# Nanobody substitutions against a Sel1 repeat family protein

The target is a Sel1 repeat family protein from Nitrosomonadales, possibly a single domain of it.

Target sequence: MYHNGQGVVSDHAEAVRWWRLAAAQGNVNAQSGLGVMYGNGKGVTRDYVRAHMWFDLGAASGSTDSANNRDLIAKRMTPKQIAEAQRVAAECKNKSFKGCD

Starting nanobody, numbered sequentially along the chain: QVQLQESGGGLVQAGGSLTLSCAVSGLDGSGGAVGWFRQAPGKEREFVAAIGRFGGRTYYTDSVKGRFTISRDNAKNTVFLQMNSLKPEDTAVYYCAAMALLSTPGIYNPEGYDYWGQGTQVTVSS

A model of the two together, with the target as the first chain:
């Protein structure tokens, strides 16, 4: 891996790929990891709605870190964005975490 | 925008004490965690201590346990590192760093921190 940004981007993109597969299987740590990647824009374009959604799902499965991070990201979101994140989280859970990303 | 400003460094004799401060602005409640790293000449930055926002959980590298204490004043958005029983081996530039979203596995790794201060020199003479 190169020290420059190209190599760093590849590592983050690979982590996102791994976490998407595991999150679709209900893995709470992967759901939390996706939340962080979307919240910081690492390996994906930054997306607070997606970050909040994945943190919400992780929190529902008992992750305290997900709940804490959800509350942090929410401070940077409008009420409309939060409502959308909650809506897509409910849809995602309905689909057993398939096709949510 | 997020800014971190360290202060409190200086020259101290072995056995002495210093308190470092890190003023954090632009992160509501100092983000997910605030940590201290240090870098001696010719060495890589190494983890010293960190404090999480939620519950105030603290983390220390083994070599500073019992000598250093990290704490936070939420009203002032400031994190403190009380360094007691200082040794020449503690000589380094100390950097404050902040993690925007808490990642517990990332606490000990510089790559887990999103924002960094400019550093403050601590020199411990024998």
């Amino acid at each position: 891996m190169y020290h420059n940004g190209q190599g760093v981007v590849s590592d983050h993109a690979e982590a996102v790929r791994w976490w998407r597969l595991a999150a679709a299987q209900g893995n709470v740590n992967a759901q939390s990891g996706l939340g962080v990647m979307y919240g910081n824009g690492k390996g994906v374009t930054r997306d607070y709605v997606r970050a909040h959604m994945w943190f919400d799902l992780g929190a529902a499965s008992g992750s305290t870190d997900s709940a804490n991070n959800r509350d942090l990201i929410a401070k940077r979101m409008t009420p409309k964005q939060i409502a959308e994140a909650q809506r897509v989280a409910a849809e995602c859970k309905n689909k057993s975490f398939k096709g949510c990303d | 925008q997020v800014q971190l400003q360290e202060s409190g460094g200086g020259l101290v004799q072995a056995g002495g004490s210093l308190t470092l401060s890190c003023a954090v602005s632009g992160l509501d409640g100092s983000g997910g965690a605030v940590g201290w790293f240090r870098q001696a000449p010719g060495k890589e930055r190494e983890f010293v201590a960190a404090i999480g926002r939620f519950g105030g959980r603290t983390y220390y590298t083994d070599s500073v346990k019992g000598r250093f204490t990290i704490s936070r004043d939420n009203a002032k958005n400031t994190v403190f590192l009380q360094m007691n029983s200082l040794k020449p081996e503690d000589t380094a530039v100390y950097y404050c760093a902040a993690m925007a979203l808490l990642s517990t596995p990332g606490i000990y790794n510089p790559e887990g921190y999103d924002y960094w201060g400019q550093g403050t020199q601590v020199t411990v003479s024998s």

All structures and binding outcomes here come from computation, and none is measured.

## G32A

G32A, in the nanobody's CDR1, is predicted to impair binding. The substitution adds a methyl group and restricts the backbone, but neither the starting design nor the mutant settles into a reliable pose, so contacts cannot explain the difference. The starting design remains the incumbent.

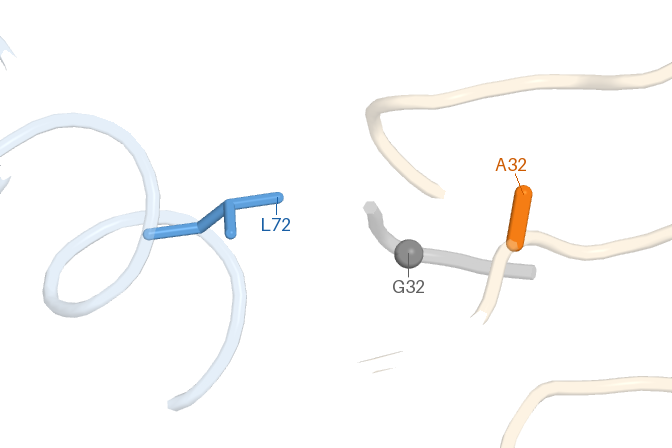
G32A near target L72, with the old side chain in gray, the new one in orange and target residues in blue. Throughout, dashed lines are the polar contacts of just the one model drawn; the text goes by what most predictions agree on, which may be fewer bonds.

## E111K

The CDR3 charge reversal E111K is predicted to improve binding, and this mutant becomes the incumbent. The nanobody now takes a defined pose, although K111 has no lasting contact with the target. A longer-range electrostatic effect is possible, but no direct interaction accounts for the gain.

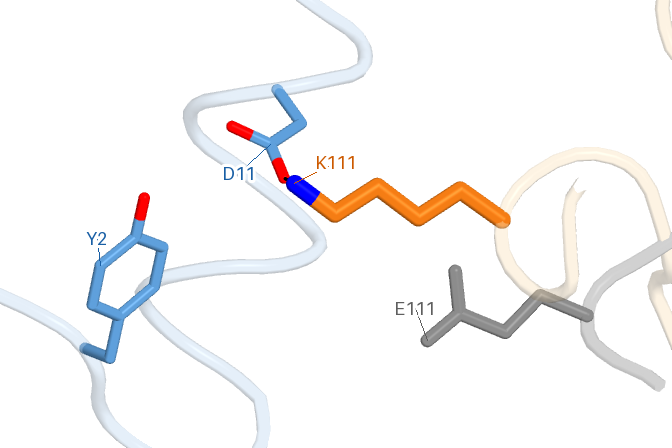
E111K with target Y2 and D11.

## L102Y

L102Y in CDR3 is predicted to impair binding. The incumbent's L102 rests against target D65, and its backbone hydrogen-bonds to target N69. With tyrosine the pose becomes uncertain, perhaps because the ring is too bulky for this spot. Leucine stays.

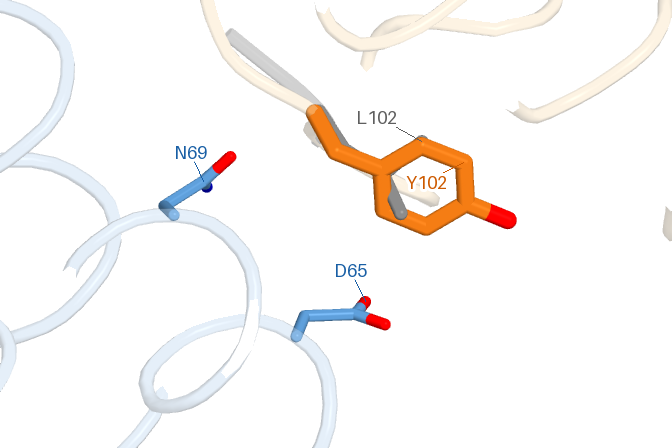
L102Y with target D65 and N69.

## F54P

With F54P in CDR2, binding is predicted to be impaired. F54 lies against target N68 and L72, while the mutant has no dependable pose. Proline removes the aromatic surface and constrains the backbone, and either effect could be responsible. F54 is retained.

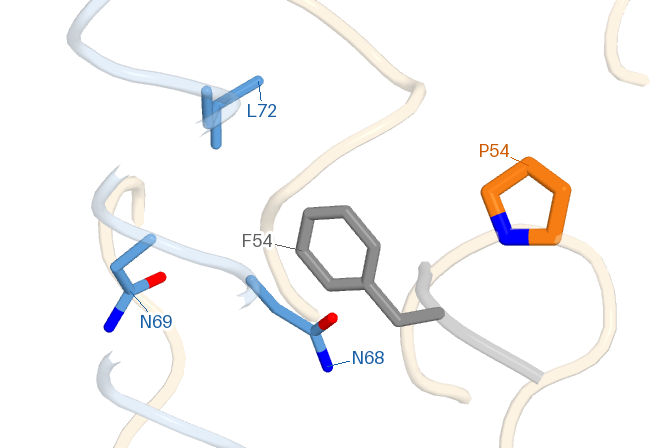
F54P, overlaid on the earlier design's pose, with target N68, N69 and L72.

## L102V

L102V is also predicted to impair binding and is dropped. Leucine's contacts with target D65 and N69 give way to an unresolved pose. Valine is smaller than leucine, so bulk alone cannot explain both results at this position. Its branching next to the backbone may disfavor the loop shape that reaches N69.

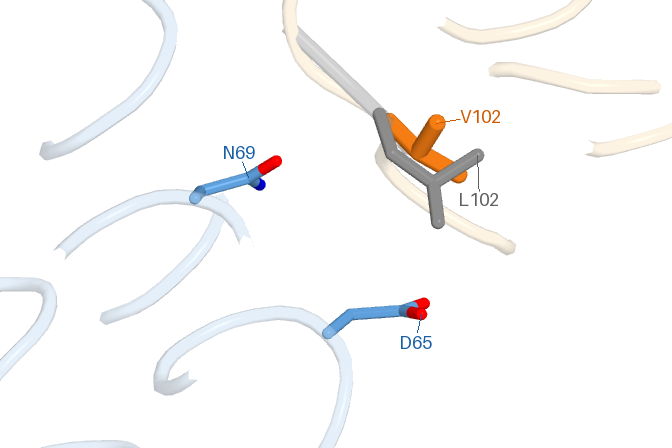
L102V with target D65 and N69.

## G56S

The CDR2 substitution G56S is predicted to impair binding, so the incumbent stands. Neither glycine nor serine touches the target consistently, but the nanobody's L101 loses its packing against target I73. This suggests an indirect shift in how the loops sit.

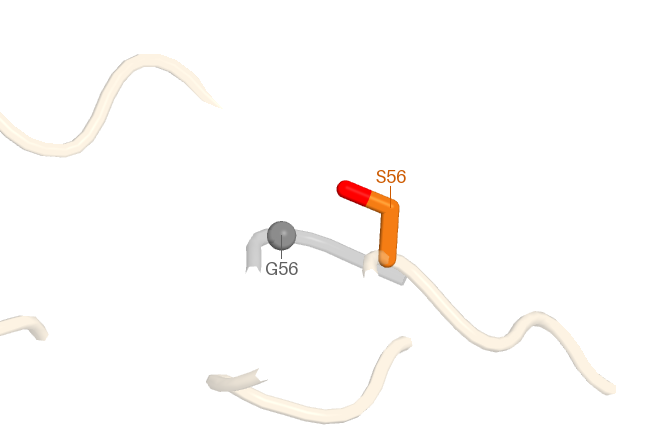
G56S, with no target residue close enough to be drawn.

## T104I

Introducing T104I into CDR3 is predicted to impair binding. T104 hydrogen-bonds to target D65 through both its backbone and its hydroxyl, whereas the mutant cannot be placed reliably. Isoleucine keeps the branched shape but has no hydroxyl to offer the carboxylate, a likely reason for the loss. Threonine is kept.

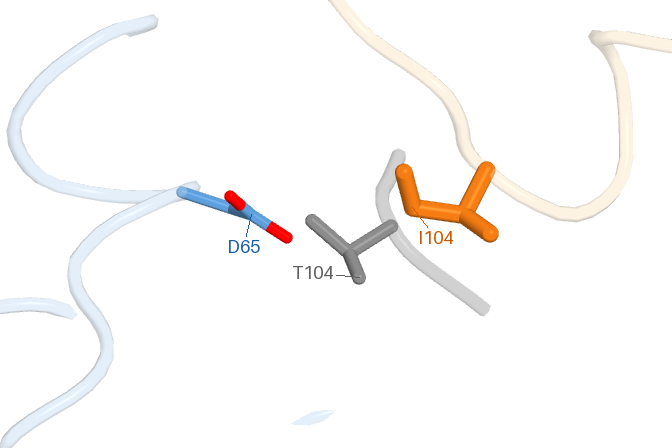
T104I with target D65.

## K111L

K111L is predicted to impair binding severely and is discarded. Although K111 has no stable partner on the target, the defined pose disappears with leucine. Contacts leave this unexplained. Since both glutamate and leucine fare worse than lysine, positive charge may matter here, beyond simply removing an acid.

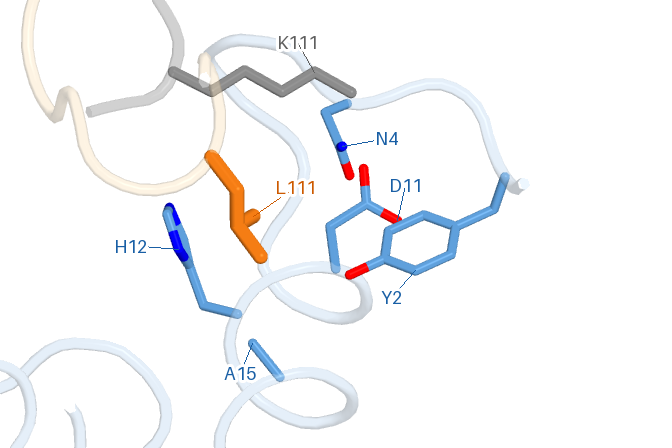
K111L with target Y2, N4, D11, H12 and A15.

## G32L and P105T

Together, G32L in CDR1 and P105T in CDR3 are predicted to impair binding greatly. In the incumbent, G32 only grazes target L72 and P105 only grazes target D65. The mutant has no reliable pose. Replacing glycine and proline could alter the shape of both loops, but their effects cannot be separated, and neither substitution is kept.

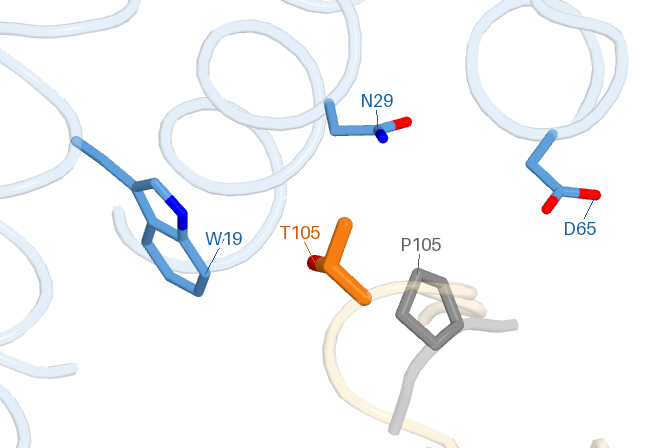
P105T with target W19, N29 and D65.

## D28L and S103V

The pairing of D28L in CDR1 with S103V in CDR3 is predicted to impair binding sharply. D28 sits at the fringe of target L72, K75 and R76, and S103 brushes target D65. With both polar side chains made hydrophobic, the pose is uncertain. Losing an acid near two basic residues may contribute, though neither substitution is tested alone. The incumbent is unchanged.

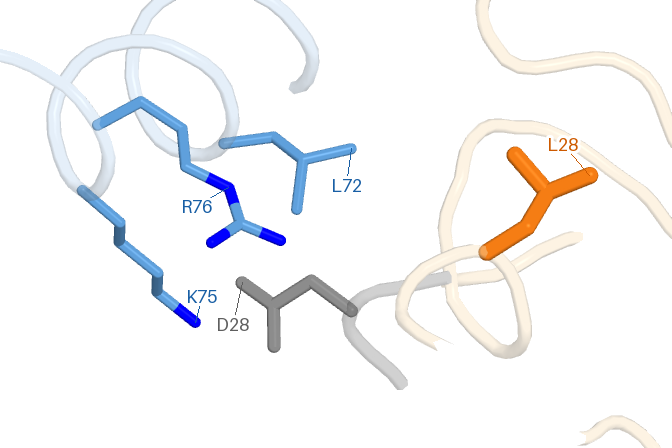
D28L, overlaid on the earlier design's pose, with target L72, K75 and R76.

## F54I and L101I

Combining F54I in CDR2 with L101I in CDR3 is predicted to impair binding heavily. F54 covers target N68 and L72, while L101 nestles among target V36, G39, F55, N69, L72 and I73. The mutant keeps both positions hydrophobic yet has no clear pose, suggesting that shape matters at one or both. The pair is dropped.

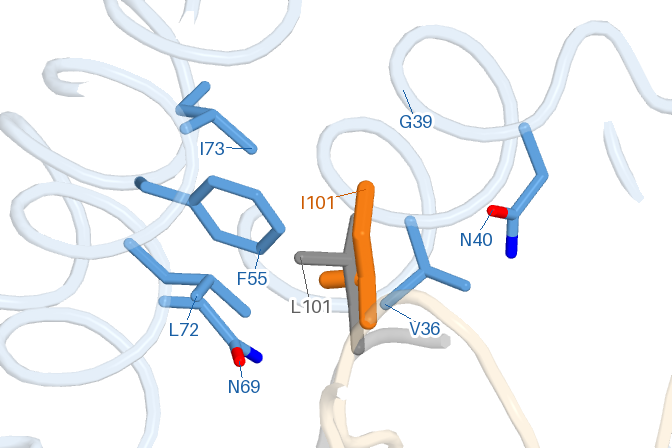
L101I in the double mutant, with target V36, G39, N40, F55, N69, L72 and I73.

## L101I

On its own, L101I is again predicted to impair binding severely, and leucine stays. Moving the side-chain branch closer to the backbone is enough to lose the defined pose. The largely hydrophobic pocket around target V36, F55 and I73 therefore appears selective for leucine's shape. This substitution could account for the preceding result, leaving the effect of F54I unknown.

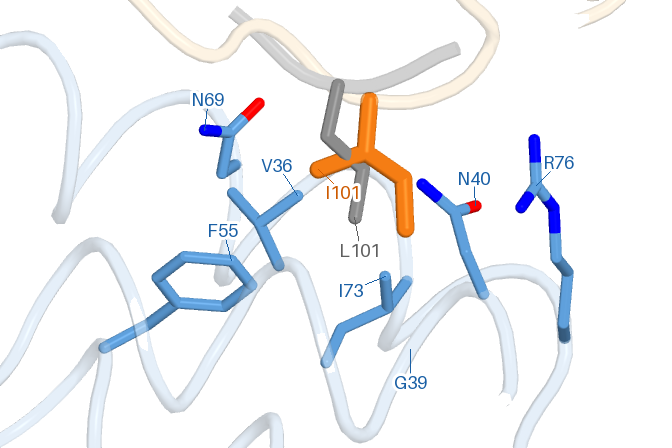
L101I with target V36, G39, N40, F55, N69, I73 and R76.

## G31T and D114V

Binding is predicted to be greatly impaired by G31T in CDR1 together with D114V in CDR3. G31 makes only glancing contact with target L72, but D114 forms a salt bridge with target K42. Valine cannot make that pairing, and the mutant has no settled pose. The missing charge is a plausible cause, although G31T may contribute too. Neither is carried forward.

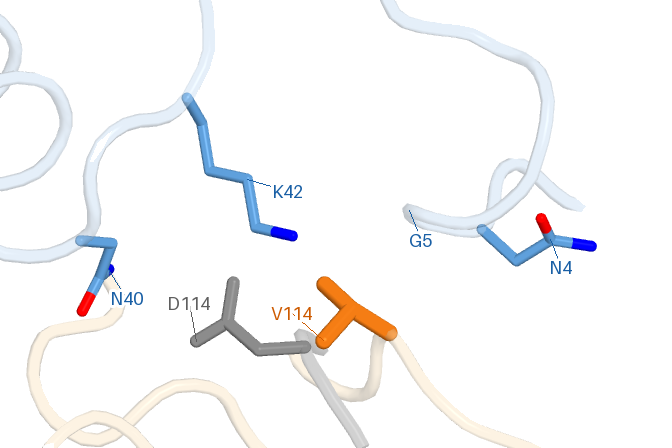
D114V with target N4, G5, N40 and K42.

## R53L

R53L in CDR2 is predicted to impair binding substantially. R53 leans on target L72, with its positive charge close to that of target K75. Leucine would remove that repulsion and could still pack, yet the pose becomes unreliable. The contacts do not explain this result, and arginine remains.

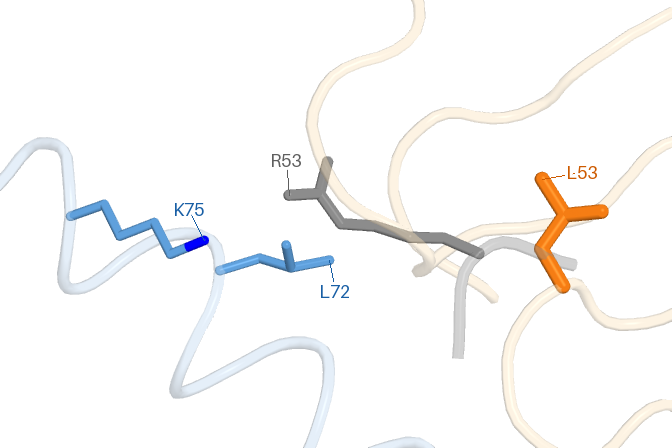
R53L with target L72 and K75.

## S103Y

S103Y in CDR3 is predicted to improve binding greatly, making this mutant the incumbent. Where serine merely skims target D65, tyrosine packs against target W19, S32, G33 and V36 and hydrogen-bonds to the backbone of target N29. The ring appears to fill a surface that serine leaves open, with its hydroxyl finding a polar partner.

Elsewhere, the nanobody's P105 gains packing against target N29, while its R53 and L101 both lose packing against target L72. The new contacts seem to outweigh those losses.

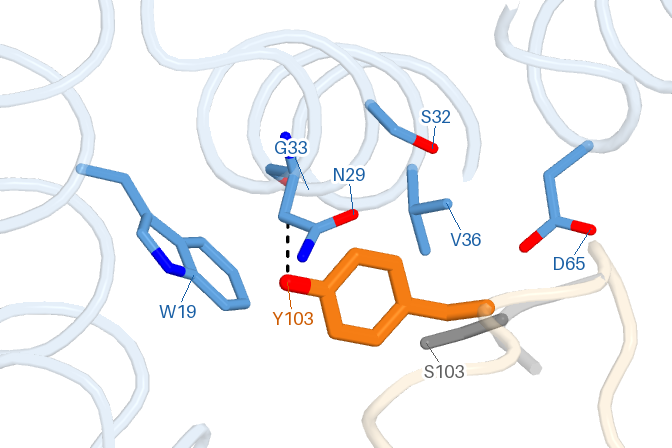
S103Y with target W19, N29, S32, G33, V36 and D65.

## G52L and L102S

G52L in CDR2 and L102S in CDR3 are jointly predicted to improve binding, and both enter the incumbent. Position 52 has no persistent target contact as either glycine or leucine. S102 keeps the backbone hydrogen bond to target N69 and replaces leucine's packing against target D65 with a hydrogen bond.

A small, unbranched hydroxyl side chain plausibly suits this acidic spot better than leucine, tyrosine or valine. However, neither substitution is tested alone, so the gain belongs to the pair.

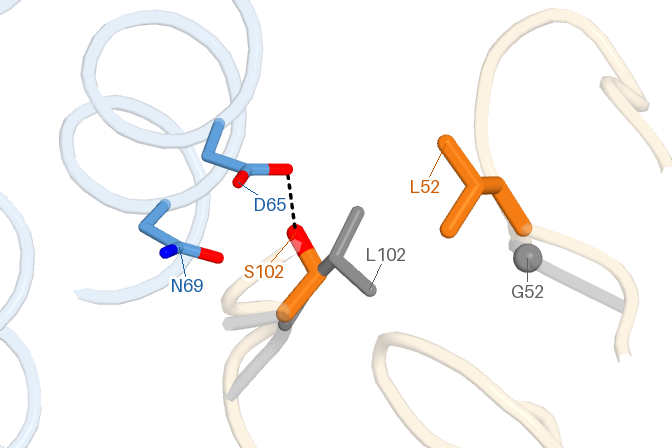
L102S and G52L with target D65 and N69.

## The resulting design

The best design overall carries G52L, L102S, S103Y and E111K. It is predicted to bind far better than the starting nanobody, and its modelled interface is well defined.

Final sequence: QVQLQESGGGLVQAGGSLTLSCAVSGLDGSGGAVGWFRQAPGKEREFVAAILRFGGRTYYTDSVKGRFTISRDNAKNTVFLQMNSLKPEDTAVYYCAAMALSYTPGIYNPKGYDYWGQGTQVTVSS

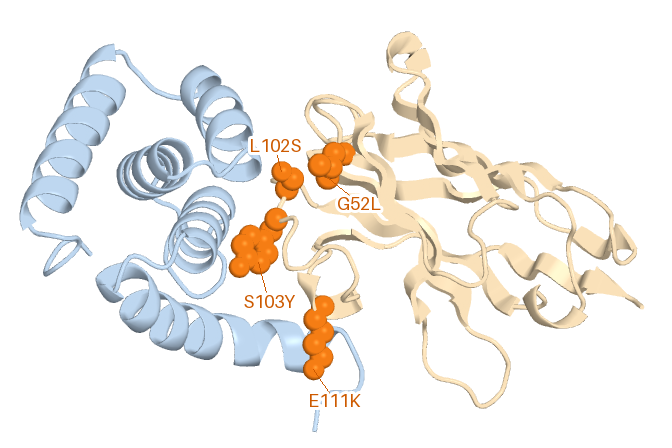
The whole final complex, with the target in pale blue, the nanobody in pale orange and the side chains that differ from the start as orange spheres.

## What the target wants from a binder

The predictions favor a CDR3 that lays shape-matched side chains against the target's helices. Nanobody position 101 favors leucine, in the pocket formed by target V36, G39, F55, N69 and I73. Position 103 favors tyrosine, which covers target W19, S32 and G33 and hydrogen-bonds to the backbone of N29. Beside it, the nanobody's P105 packs against that same asparagine.

Target D65 appears to want hydrogen-bond donors, supplied by the nanobody's S102 and T104, while the backbone of S102 engages target N69. The nanobody's F54 adds aromatic packing against target N68 and L72, and its acidic D114 pairs with K42 in a target loop. The evidence for S102, P105 and D114 rests on contacts and paired substitutions only.

The predictions disfavor isoleucine at nanobody positions 101 and 104, tyrosine or valine at 102, and proline at 54. They also favor keeping K111, R53 and the glycines at 32 and 56, so a residue with little direct contact should not be assumed free to change.